The target is a DUF892-containing protein from Fimbriimonas ginsengisoli.

Target sequence: METMQQLIEECVKDLYSVEKQLTKALPRLIKAAQHPRLKASLQTHLEETTAHVKRVEEAAKAMGFKPSGMLCKGMQGIIEECSEHLKEAKPGPVADAMIIGLAQKAEHYEICGYGTLLEYMKSAGMREGFDLLKENMAEEERCDQLLSQLAESEINRTASQVQPAEKPKGPRRASSSTKASSNGKPSSNGKAKSPRDKVSVR

Starting binder sequence: DDDEDKVIKEFGKLLYELLRAVRKRASEEEIEKAVKKIEKFAEKKGMLEDYLFLIKDKQALVERNLERDDD

The two are predicted to dock like this:
């Protein structure tokens, strides 16, 4: 690798692989999540990620190369770890907290990748595709902020109140363990046989 | 439940459309149209509080952008 253009091209191909891998992984996270706000956040992000694939294709076309041909092993490892954890997770608030952490790990990987790429492009004076890729990064940043808010104000509090005898998750420590405002009408029903009808879905 | 999955999918699509309109700095009329569409859907499906929770940061960002001189 001898030129900034070659480095930029490699970064674009890496991120293309990242986004394509995530479009395949996100549906599984959405299905595994229970909290409707988490499911909705992940579904919105799936729509964003689908658009990201297109924007990377458009950016690569504007730069004069195909975006395919690389496998990002970093994202592959993140998704593989996610799959392993999901196999062992029991549906519920603790699994939701875990899902947020896994999703945010992927998002921070992308934020780093896009931020690095955009600085390379800026230094090289490359404007073709820059705004498209910047838009992708902005959407990742917003998703990360939303997931942090959701974890801190809702999901981690609920998860911390479910059976403290179970082993705590790693760094999802009590940073969001304010007492849950579950004094309201908790929708949870302890009986597994209850109908899965939601009041809002009829 | 397949019906719940369909509601979540449609809600996520509508939320994405609203977020995209705000990011693109679409007209106030276009943004209001997107807001009304998702609010009506959320109200019908009992997700209005979830919607308000999920757009909380977006409202703050819109307000800050309207008050700032962009460079």
């Amino acid at each position: 690798m001898e030129t900034m253009q070659q480095l930029i091209e490699e970064c674009v191909k890496d991120l293309y692989s990242v986004e394509k891998q995530l479009t395949k992984a996100l549906p599984r996270l959405i299905k595994a999540a229970q909290h409707p706000r988490l499911k909705a956040s992940l579904q919105t992000h799936l729509e964003e990620t689908t658009a990201h694939v297109k924007r990377v294709e458009e950016a690569a076309k504007a730069m004069g190369f195909k975006p395919s041909g690389m496998l990002c092993k970093g994202m592959q490892g993140i998704i593989e770890e996610c799959s392993e954890h999901l196999k062992e997770a029991k549906p519920g608030p603790v699994a939701d907290a875990m899902i947020i952490g896994l999703a945010q790990k992927a998002e921070h990987y992308e934020i780093c990748g896009y931020g690095t790429l955009l600085e390379y492009m800026k230094s090289a004076g490359m404007r073709e595709g820059f705004d498209l890729l910047k838009e992708n990064m902005a959407e990742e940043e917003r998703c990360d902020q939303l997931l942090s808010q959701l974890a801190e104000s809702e999901i981690n509090r609920t998860a911390s109140q479910v059976q403290p005898a179970e082993k705590p998750k790693g760094p999802r420590r009590a940073s969001s363990s304010t007492k849950a405002s579950s004094n309201g009408k908790p929708s949870s029903n302890g009986k597994a046989k209850s109908p899965r009808d939601k009041v809002s879905v009829r | 439940d397949d019906d719940e999955d369909k509601v979540i999918k449609e809600f996520g699509k509508l939320l994405y459309e609203l977020l995209r309109a705000v990011r693109k700095r679409a007209s106030e009329e276009e943004i209001e149209k997107a807001v009304k569409k998702i609010e009506k859907f959320a109200e019908k499906k009992g997700m209005l509080e979830d919607y308000l929770f999920l757009i909380k940061d977006k409202q703050a960002l819109v307000e800050r952008n309207l008050e700032r001189d962009d460079d």

All structures and binding outcomes here come from computational prediction, and none has been measured in an experiment.

Step 1 makes the mutation E39R in the starting binder, and predicted affinity increases. Position 39 lies in the binder's second helix, where neither glutamate nor arginine keeps a lasting contact with the target. The binder does shift its pose, however. Its Y16 now lies against target A51 and E139 and forms a hydrogen bond to E139, while its G12 loses a backbone hydrogen bond to target T44 and its F53 leaves target S153. The benefit seems indirect, perhaps coming from a better seat for Y16, although the contacts do not show how the charge reversal moves the binder. The E39R design becomes the template, the best design so far and the one on which further mutations are made.

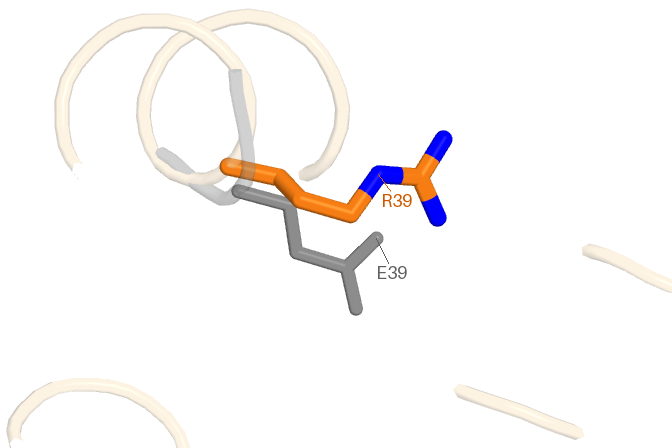
Binder mutation E39R, with no target residue near enough to draw; close-ups show the old side chain in gray, the new one in orange and target residues in blue. In every panel, a dashed line is a polar contact in that particular model; the text follows the consensus of the predictions, so the two can differ.

Step 2 tries K56F, which is predicted to destabilize the complex severely. In the template, K56 of the binder's third helix rests against target Q149. With phenylalanine there, the binder cannot be placed reliably, so there are no new contacts to inspect. A flexible, charged lysine plausibly suits this polar neighbor better than a rigid, nonpolar ring does. The template keeps K56.

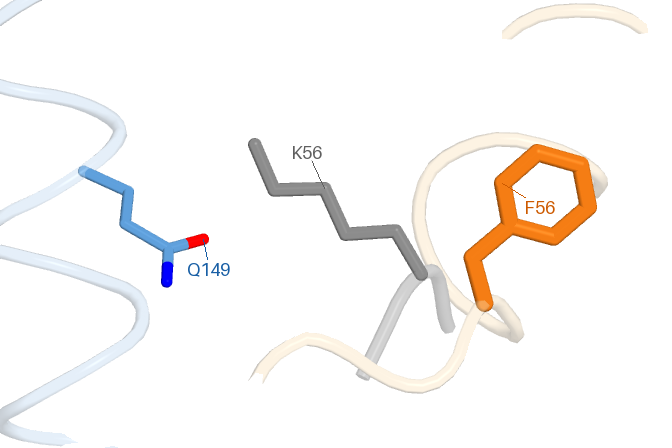
K56F beside target Q149, with the variant overlaid on the earlier design's pose.

Step 3 combines D50W+L54E, and the result is a large predicted loss. Both positions are in the third helix. Binder D50 forms a salt bridge with target R37, while binder L54 nestles against target A40, S41 and L146 and hydrogen-bonds through its backbone to target R142. The variant has no trustworthy bound arrangement. Tryptophan removes the charge that pairs with R37, and glutamate brings a charge to a largely nonpolar patch, where shedding its water would be costly. Either could be responsible, and neither is carried forward.

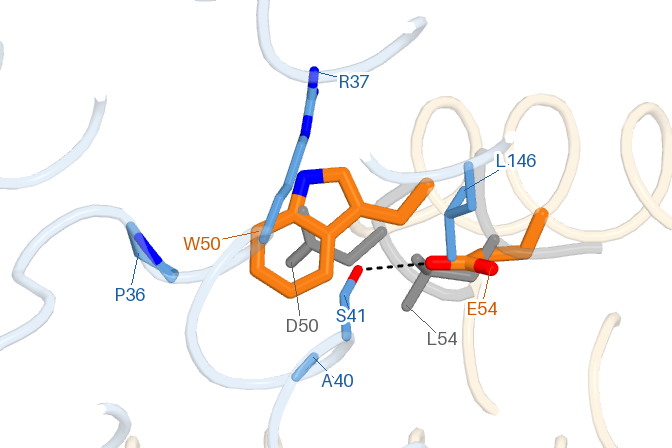
D50W+L54E, shown with target P36, R37, A40, S41 and L146.

In step 4, Y16F+F53N sharply decreases predicted affinity. Y16, in the binder's first helix, lies across target E47, E48, A51 and E139 and hydrogen-bonds to E139. Binder F53 covers target R37, L146, Q149 and L150. Phenylalanine at 16 lacks the tyrosine hydroxyl, and asparagine at 53 replaces a broad nonpolar surface with a small amide. Where the variant would sit is uncertain, and the damage cannot be divided between the two mutations. The template is unchanged.

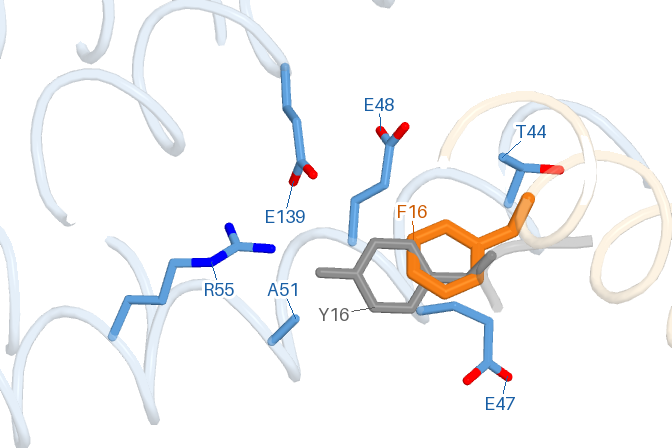
The Y16F half of the pair, with target T44, E47, E48, A51, R55 and E139.

Step 5 tests F53Q alone and gives a large predicted loss. The binder's phenylalanine ring had been lying against target L146 and L150 as well as R37 and Q149, and the glutamine variant yields no dependable pose. In this template, the likely problem is that a polar amide cannot replace the ring's hydrophobic contact with the leucines. The mutation is set aside.

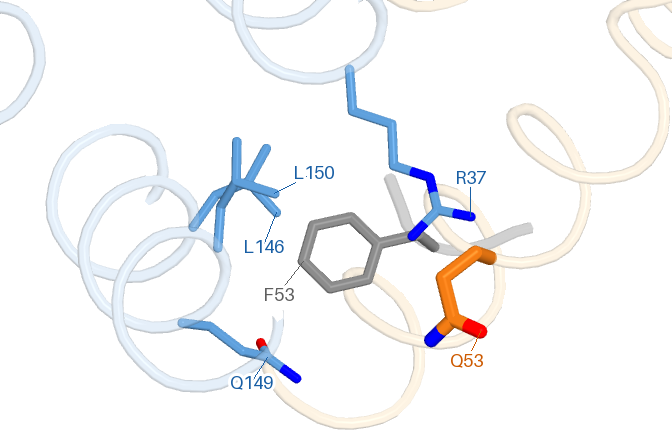
F53Q with target R37, L146, Q149 and L150.

Step 6 makes F53Q+K58N, and the pair is predicted to stabilize the complex strongly. Of the target residues that F53 covered, Q53 keeps only R37. Farther along the third helix, K58 had only grazed target R142, whereas N58 hydrogen-bonds to it and fits against both R142 and target L146. Binder L61 also gains contact with target Q145 and L146, and binder D50 with target P36. Target R142 loses its backbone hydrogen bond with binder L54 and its salt bridge with binder D57.

Because step 5 tested F53Q alone, we can say that K58N makes the difference when Q53 is present. It probably helps by replacing a positive charge near an arginine with a neutral hydrogen-bond acceptor. N58 and L61 may also take over the covering of L146 from F53. Whether F53Q contributes anything remains unknown, since K58N is not tested alone. Both mutations enter the template.

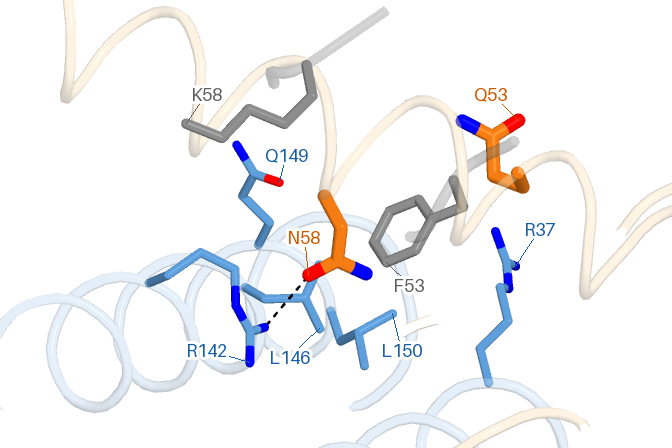
F53Q+K58N with target R37, R142, L146, Q149 and L150.

Step 7, E49D, leaves predicted affinity essentially unchanged. Neither side chain at this third-helix position engages the target consistently. Aspartate keeps the negative charge and is only one carbon shorter, so there is little for the interface to respond to. The template retains E49.

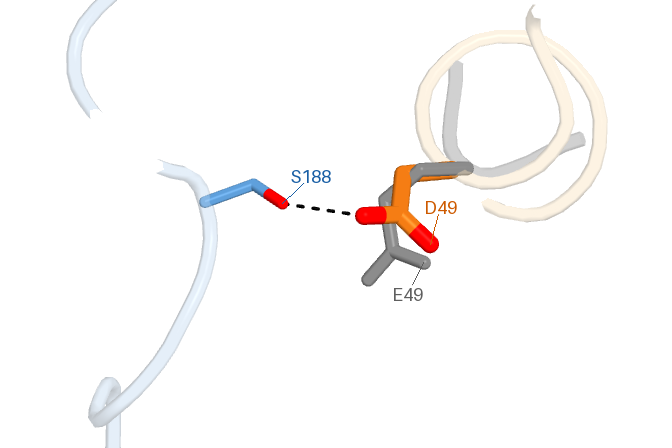
E49D with target S188, the old binder being overlaid on the new pose.

Step 8 introduces L52M and brings a predicted gain. Position 52, also in the third helix, has no persistent contact with the target as either leucine or methionine. Elsewhere, binder D50 loses contact with target P36, and binder L54 with target A40. These changes do not explain the improvement. The more flexible methionine might adjust how the binder's own helices fit together, but that is conjecture. M52 joins the template.

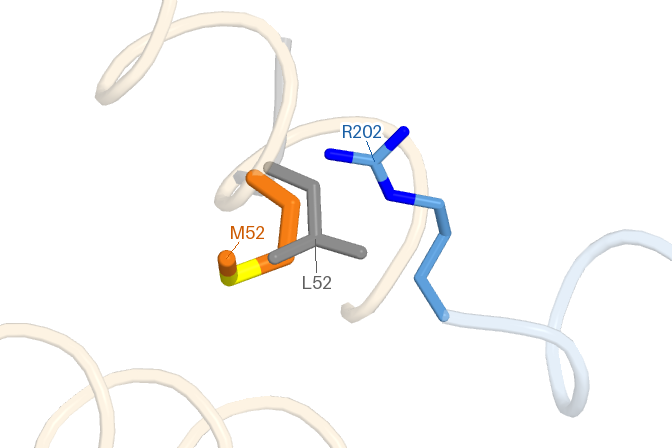
L52M with target R202, the old binder being overlaid on the new pose.

In step 9, K24H+E49D makes no appreciable difference to predicted affinity. K24, in the binder's first helix, forms a salt bridge with target E135, and H24 replaces it with a hydrogen bond to the same residue. Position 49 again stays out of the interface. The neighboring binder R23 loses its own salt bridge and contact with E135, but it also moves away from the like charge of target R55, which may compensate. Since E49D was neutral alone, histidine appears to be an adequate partner for E135. The template stays as it is.

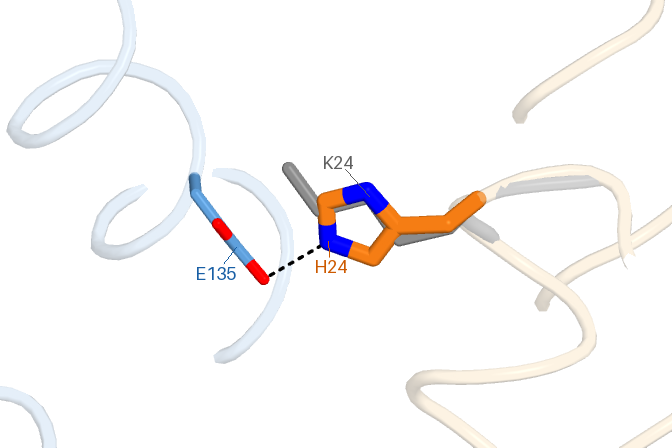
The K24H mutation beside target E135.

Step 10 pairs Y16A+N65Q, and the predicted stability of the complex is about the same. Binder Y16 had spanned target E47, E48, A51 and E139, with hydrogen bonds to target R55 and E139. Alanine merely brushes target T44, E47 and E48. In the third helix, N65 had hydrogen-bonded to target Q145, and the longer Q65 reaches the backbone of target A138 instead. Binder R23 leaves target E135 and R55 for A138 and the like-charged R142, and binder L61 gains contact with R142.

It is surprising that so much tyrosine contact can go without a net cost. Q65 and the rearrangements may make up for it, or Y16 may contribute less than its contacts suggest. Neither mutation is adopted.

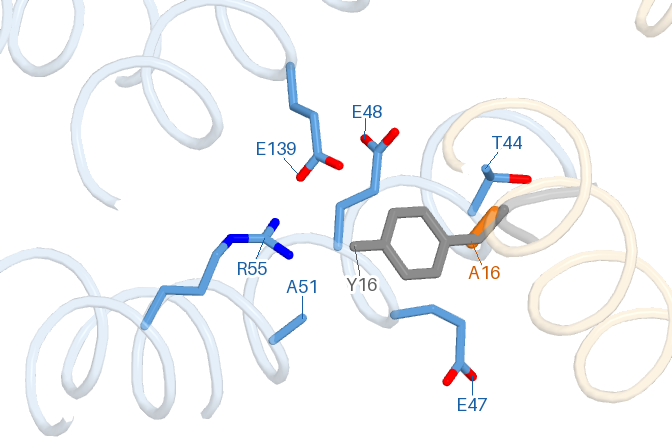
The Y16A mutation with target T44, E47, E48, A51, R55 and E139.

With L15Q in step 11, predicted affinity decreases. L15, in the binder's first helix, sits against target T44, and glutamine does the same. The variant even adds contacts, from binder Y51, L54 and L61 to target A40, L146 and R142 respectively. A possible explanation for the loss is that glutamine puts a polar amide into the interface without finding it a hydrogen-bond partner on the target. The template keeps leucine.

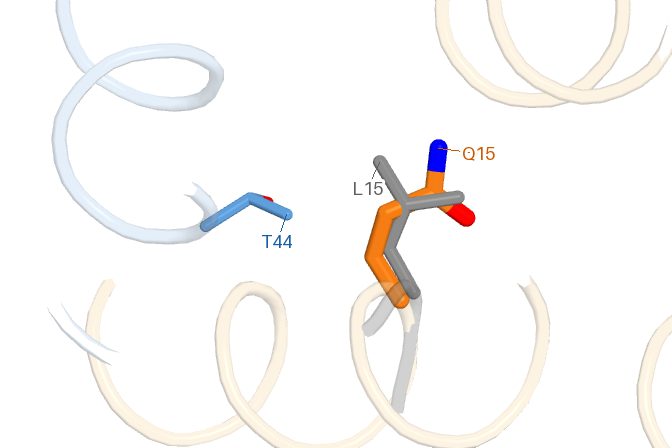
L15Q beside target T44.

Step 12 tries L15N, with neither a clear predicted gain nor a clear loss. Asparagine preserves leucine's contact with target T44 and adds a hydrogen bond to it. Binder I8 and Y51 pick up target A40 and binder D50 picks up target P36, while binder K9 and L54 let go of target Q43 and R37 respectively. The comparison with glutamine suggests that an amide is tolerated here when its length lets it form a hydrogen bond, repaying the cost of leaving water. With no advantage to asparagine, L15 stays.

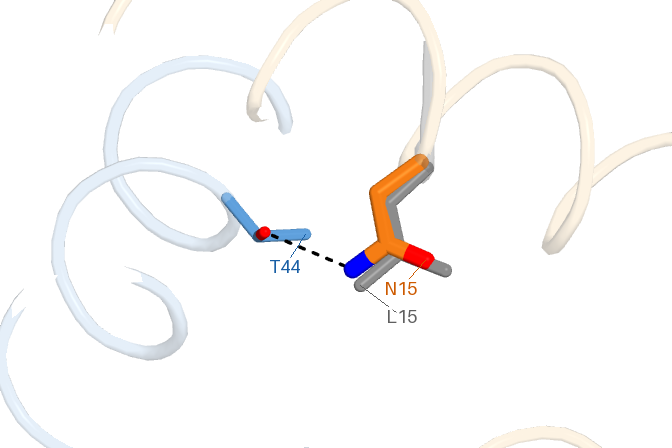
L15N beside target T44.

Step 13 makes Y16W, which is predicted to destabilize the complex greatly. Tryptophan still lies against target E47, E48 and A51, but it loses tyrosine's contact with E139 and the hydrogen bonds to R55 and E139. Binder R20 also loses its salt bridge with target E135, and binder N58 no longer fits closely against target R142. The missing hydrogen bonds are unlikely to be the whole explanation, because alanine lacked them too and was tolerated alongside N65Q. More probably, the bulky indole fits poorly among these charged side chains and disturbs other parts of the interface. Y16 is retained.

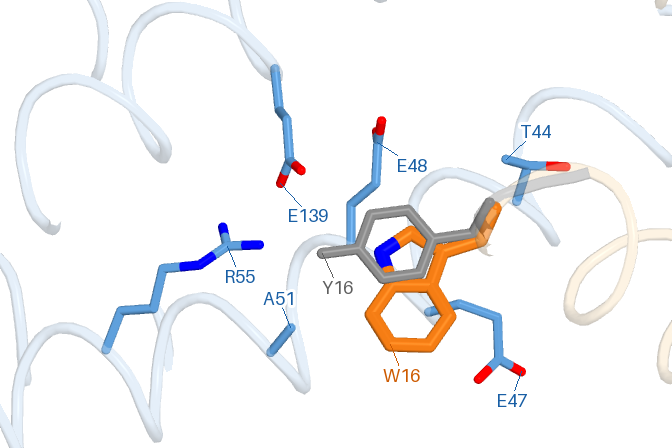
Y16W with target T44, E47, E48, A51, R55 and E139.

Step 14, M47F, produces a large predicted loss. M47, in the binder's third helix, makes only glancing contact with target P36, and phenylalanine has no sustained target contact. The notable changes are elsewhere: binder Y16 loses its hydrogen bond and contact with target E139, and binder Q53 leaves target R37, although binder L54 gains target A40 and L146. The rigid ring may alter the binder's internal packing enough to change how its helices meet the target. The mutation is dropped.

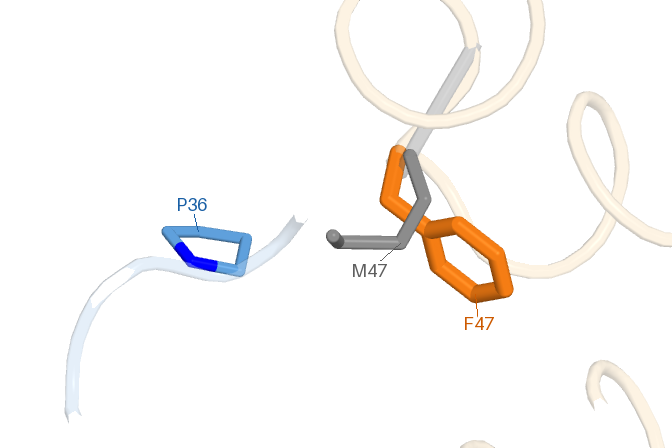
M47F with target P36.

In step 15, G12T+L48I causes a steep decrease in predicted affinity. G12, in the binder's first helix, lightly skims target Q43, T44 and E47, whereas threonine presses against target A40, Q43 and T44. Position 48, in the third helix, has no lasting target contact before or after. Binder N58 also loses its close fit against target R142. Threonine may act as a wedge where glycine allows a close approach, but isoleucine could instead disturb the binder's fold, and the pair does not separate these possibilities. The template takes neither.

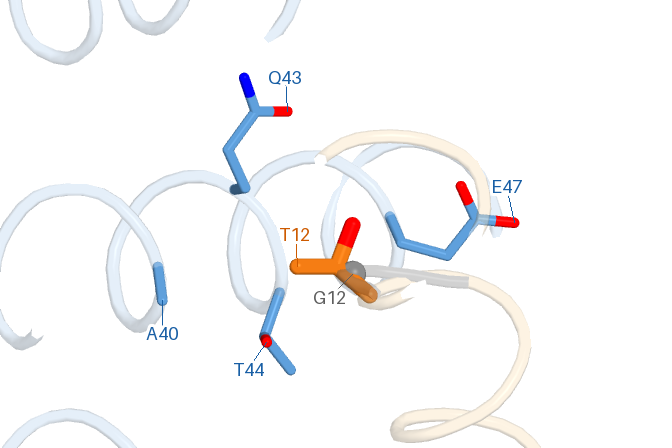
The G12T mutation with target A40, Q43, T44 and E47.

Step 16 tests K24I, which is predicted to destabilize the complex. Binder K24 loses its salt bridge with target E135, and isoleucine offers no regular contact in its place. Binder D50 gains target P36 and binder L54 gains target A40 and L146, while binder N58 loosens against target R142. Taken with the tolerated histidine, this suggests that position 24 needs a polar partner for E135, though not necessarily a full positive charge. K24 remains in the template.

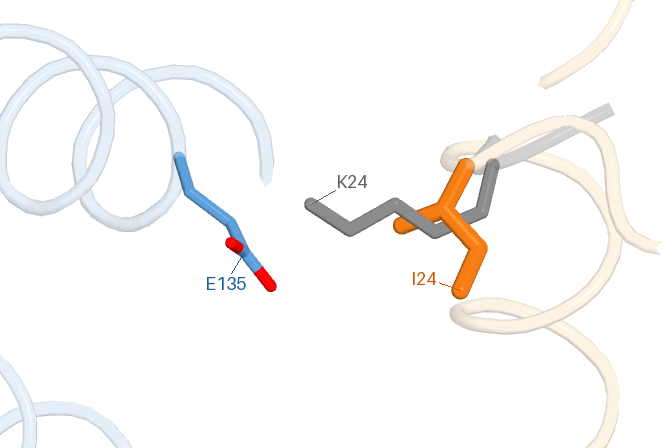
K24I beside target E135.

Step 17 makes E67A, and predicted affinity holds roughly level. This third-helix position stays clear of any regular target contact with either residue, so its charge seems to matter little to the modelled interface. The template keeps E67.

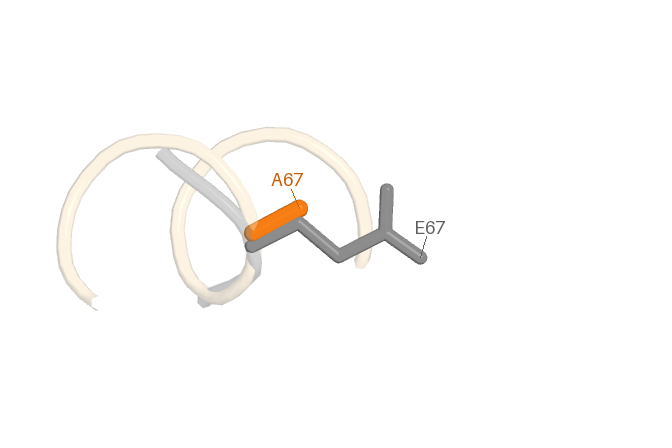
E67A, with no target residue near enough to draw.

The best design overall is the template from step 8, carrying E39R+L52M+F53Q+K58N. It shows a large predicted gain over the starting binder, and its interface is modelled with confidence.

Final binder sequence: DDDEDKVIKEFGKLLYELLRAVRKRASEEEIEKAVKKIRKFAEKKGMLEDYMQLIKDNQALVERNLERDDD

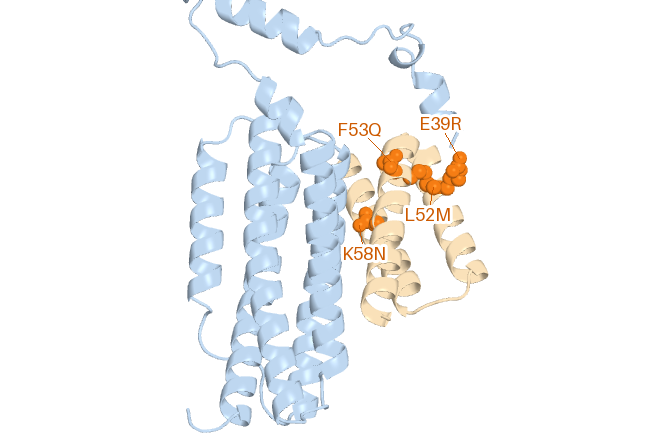
The whole final complex, with the target in pale blue, the binder in pale orange and the side chains that differ from the start as orange spheres.

The predictions favor a binder that meets this helical site with its first and third helices. Along the first, binder I8, K9, F11, K13 and L15 lie against target K39, A40, Q43, T44 and E47. Position 15 suits leucine or a hydrogen-bonding asparagine better than glutamine, and glycine is the safer choice at 12, though that evidence comes from a double mutation. Tyrosine at 16 bridges target R55 and E139. It may be replaceable by something small, but tryptophan should be avoided. Binder R20, R23 and K24 supply positive charge to target E135, with R23 also reaching E139, and position 24 should stay able to make a polar contact.

Along the third helix, the clearest predicted preference is for neutral asparagine over lysine at 58, facing target R142 and L146. Glutamine at 53 is favored only in company with N58. Binder D50 pairs with target R37, which Q53 and L54 also touch, and changing D50 and L54 together to tryptophan and glutamate is strongly disfavored. Binder L61 covers target Q145, L146 and Q149, V62 meets R142, N65 hydrogen-bonds to Q145, and R68 forms a salt bridge with target E141. Phenylalanine should be avoided at binder positions 47 and 56. Outside the direct contacts, the predictions favor R39 and M52 for reasons that remain uncertain, and they are indifferent to the changes tried at 49 and 67.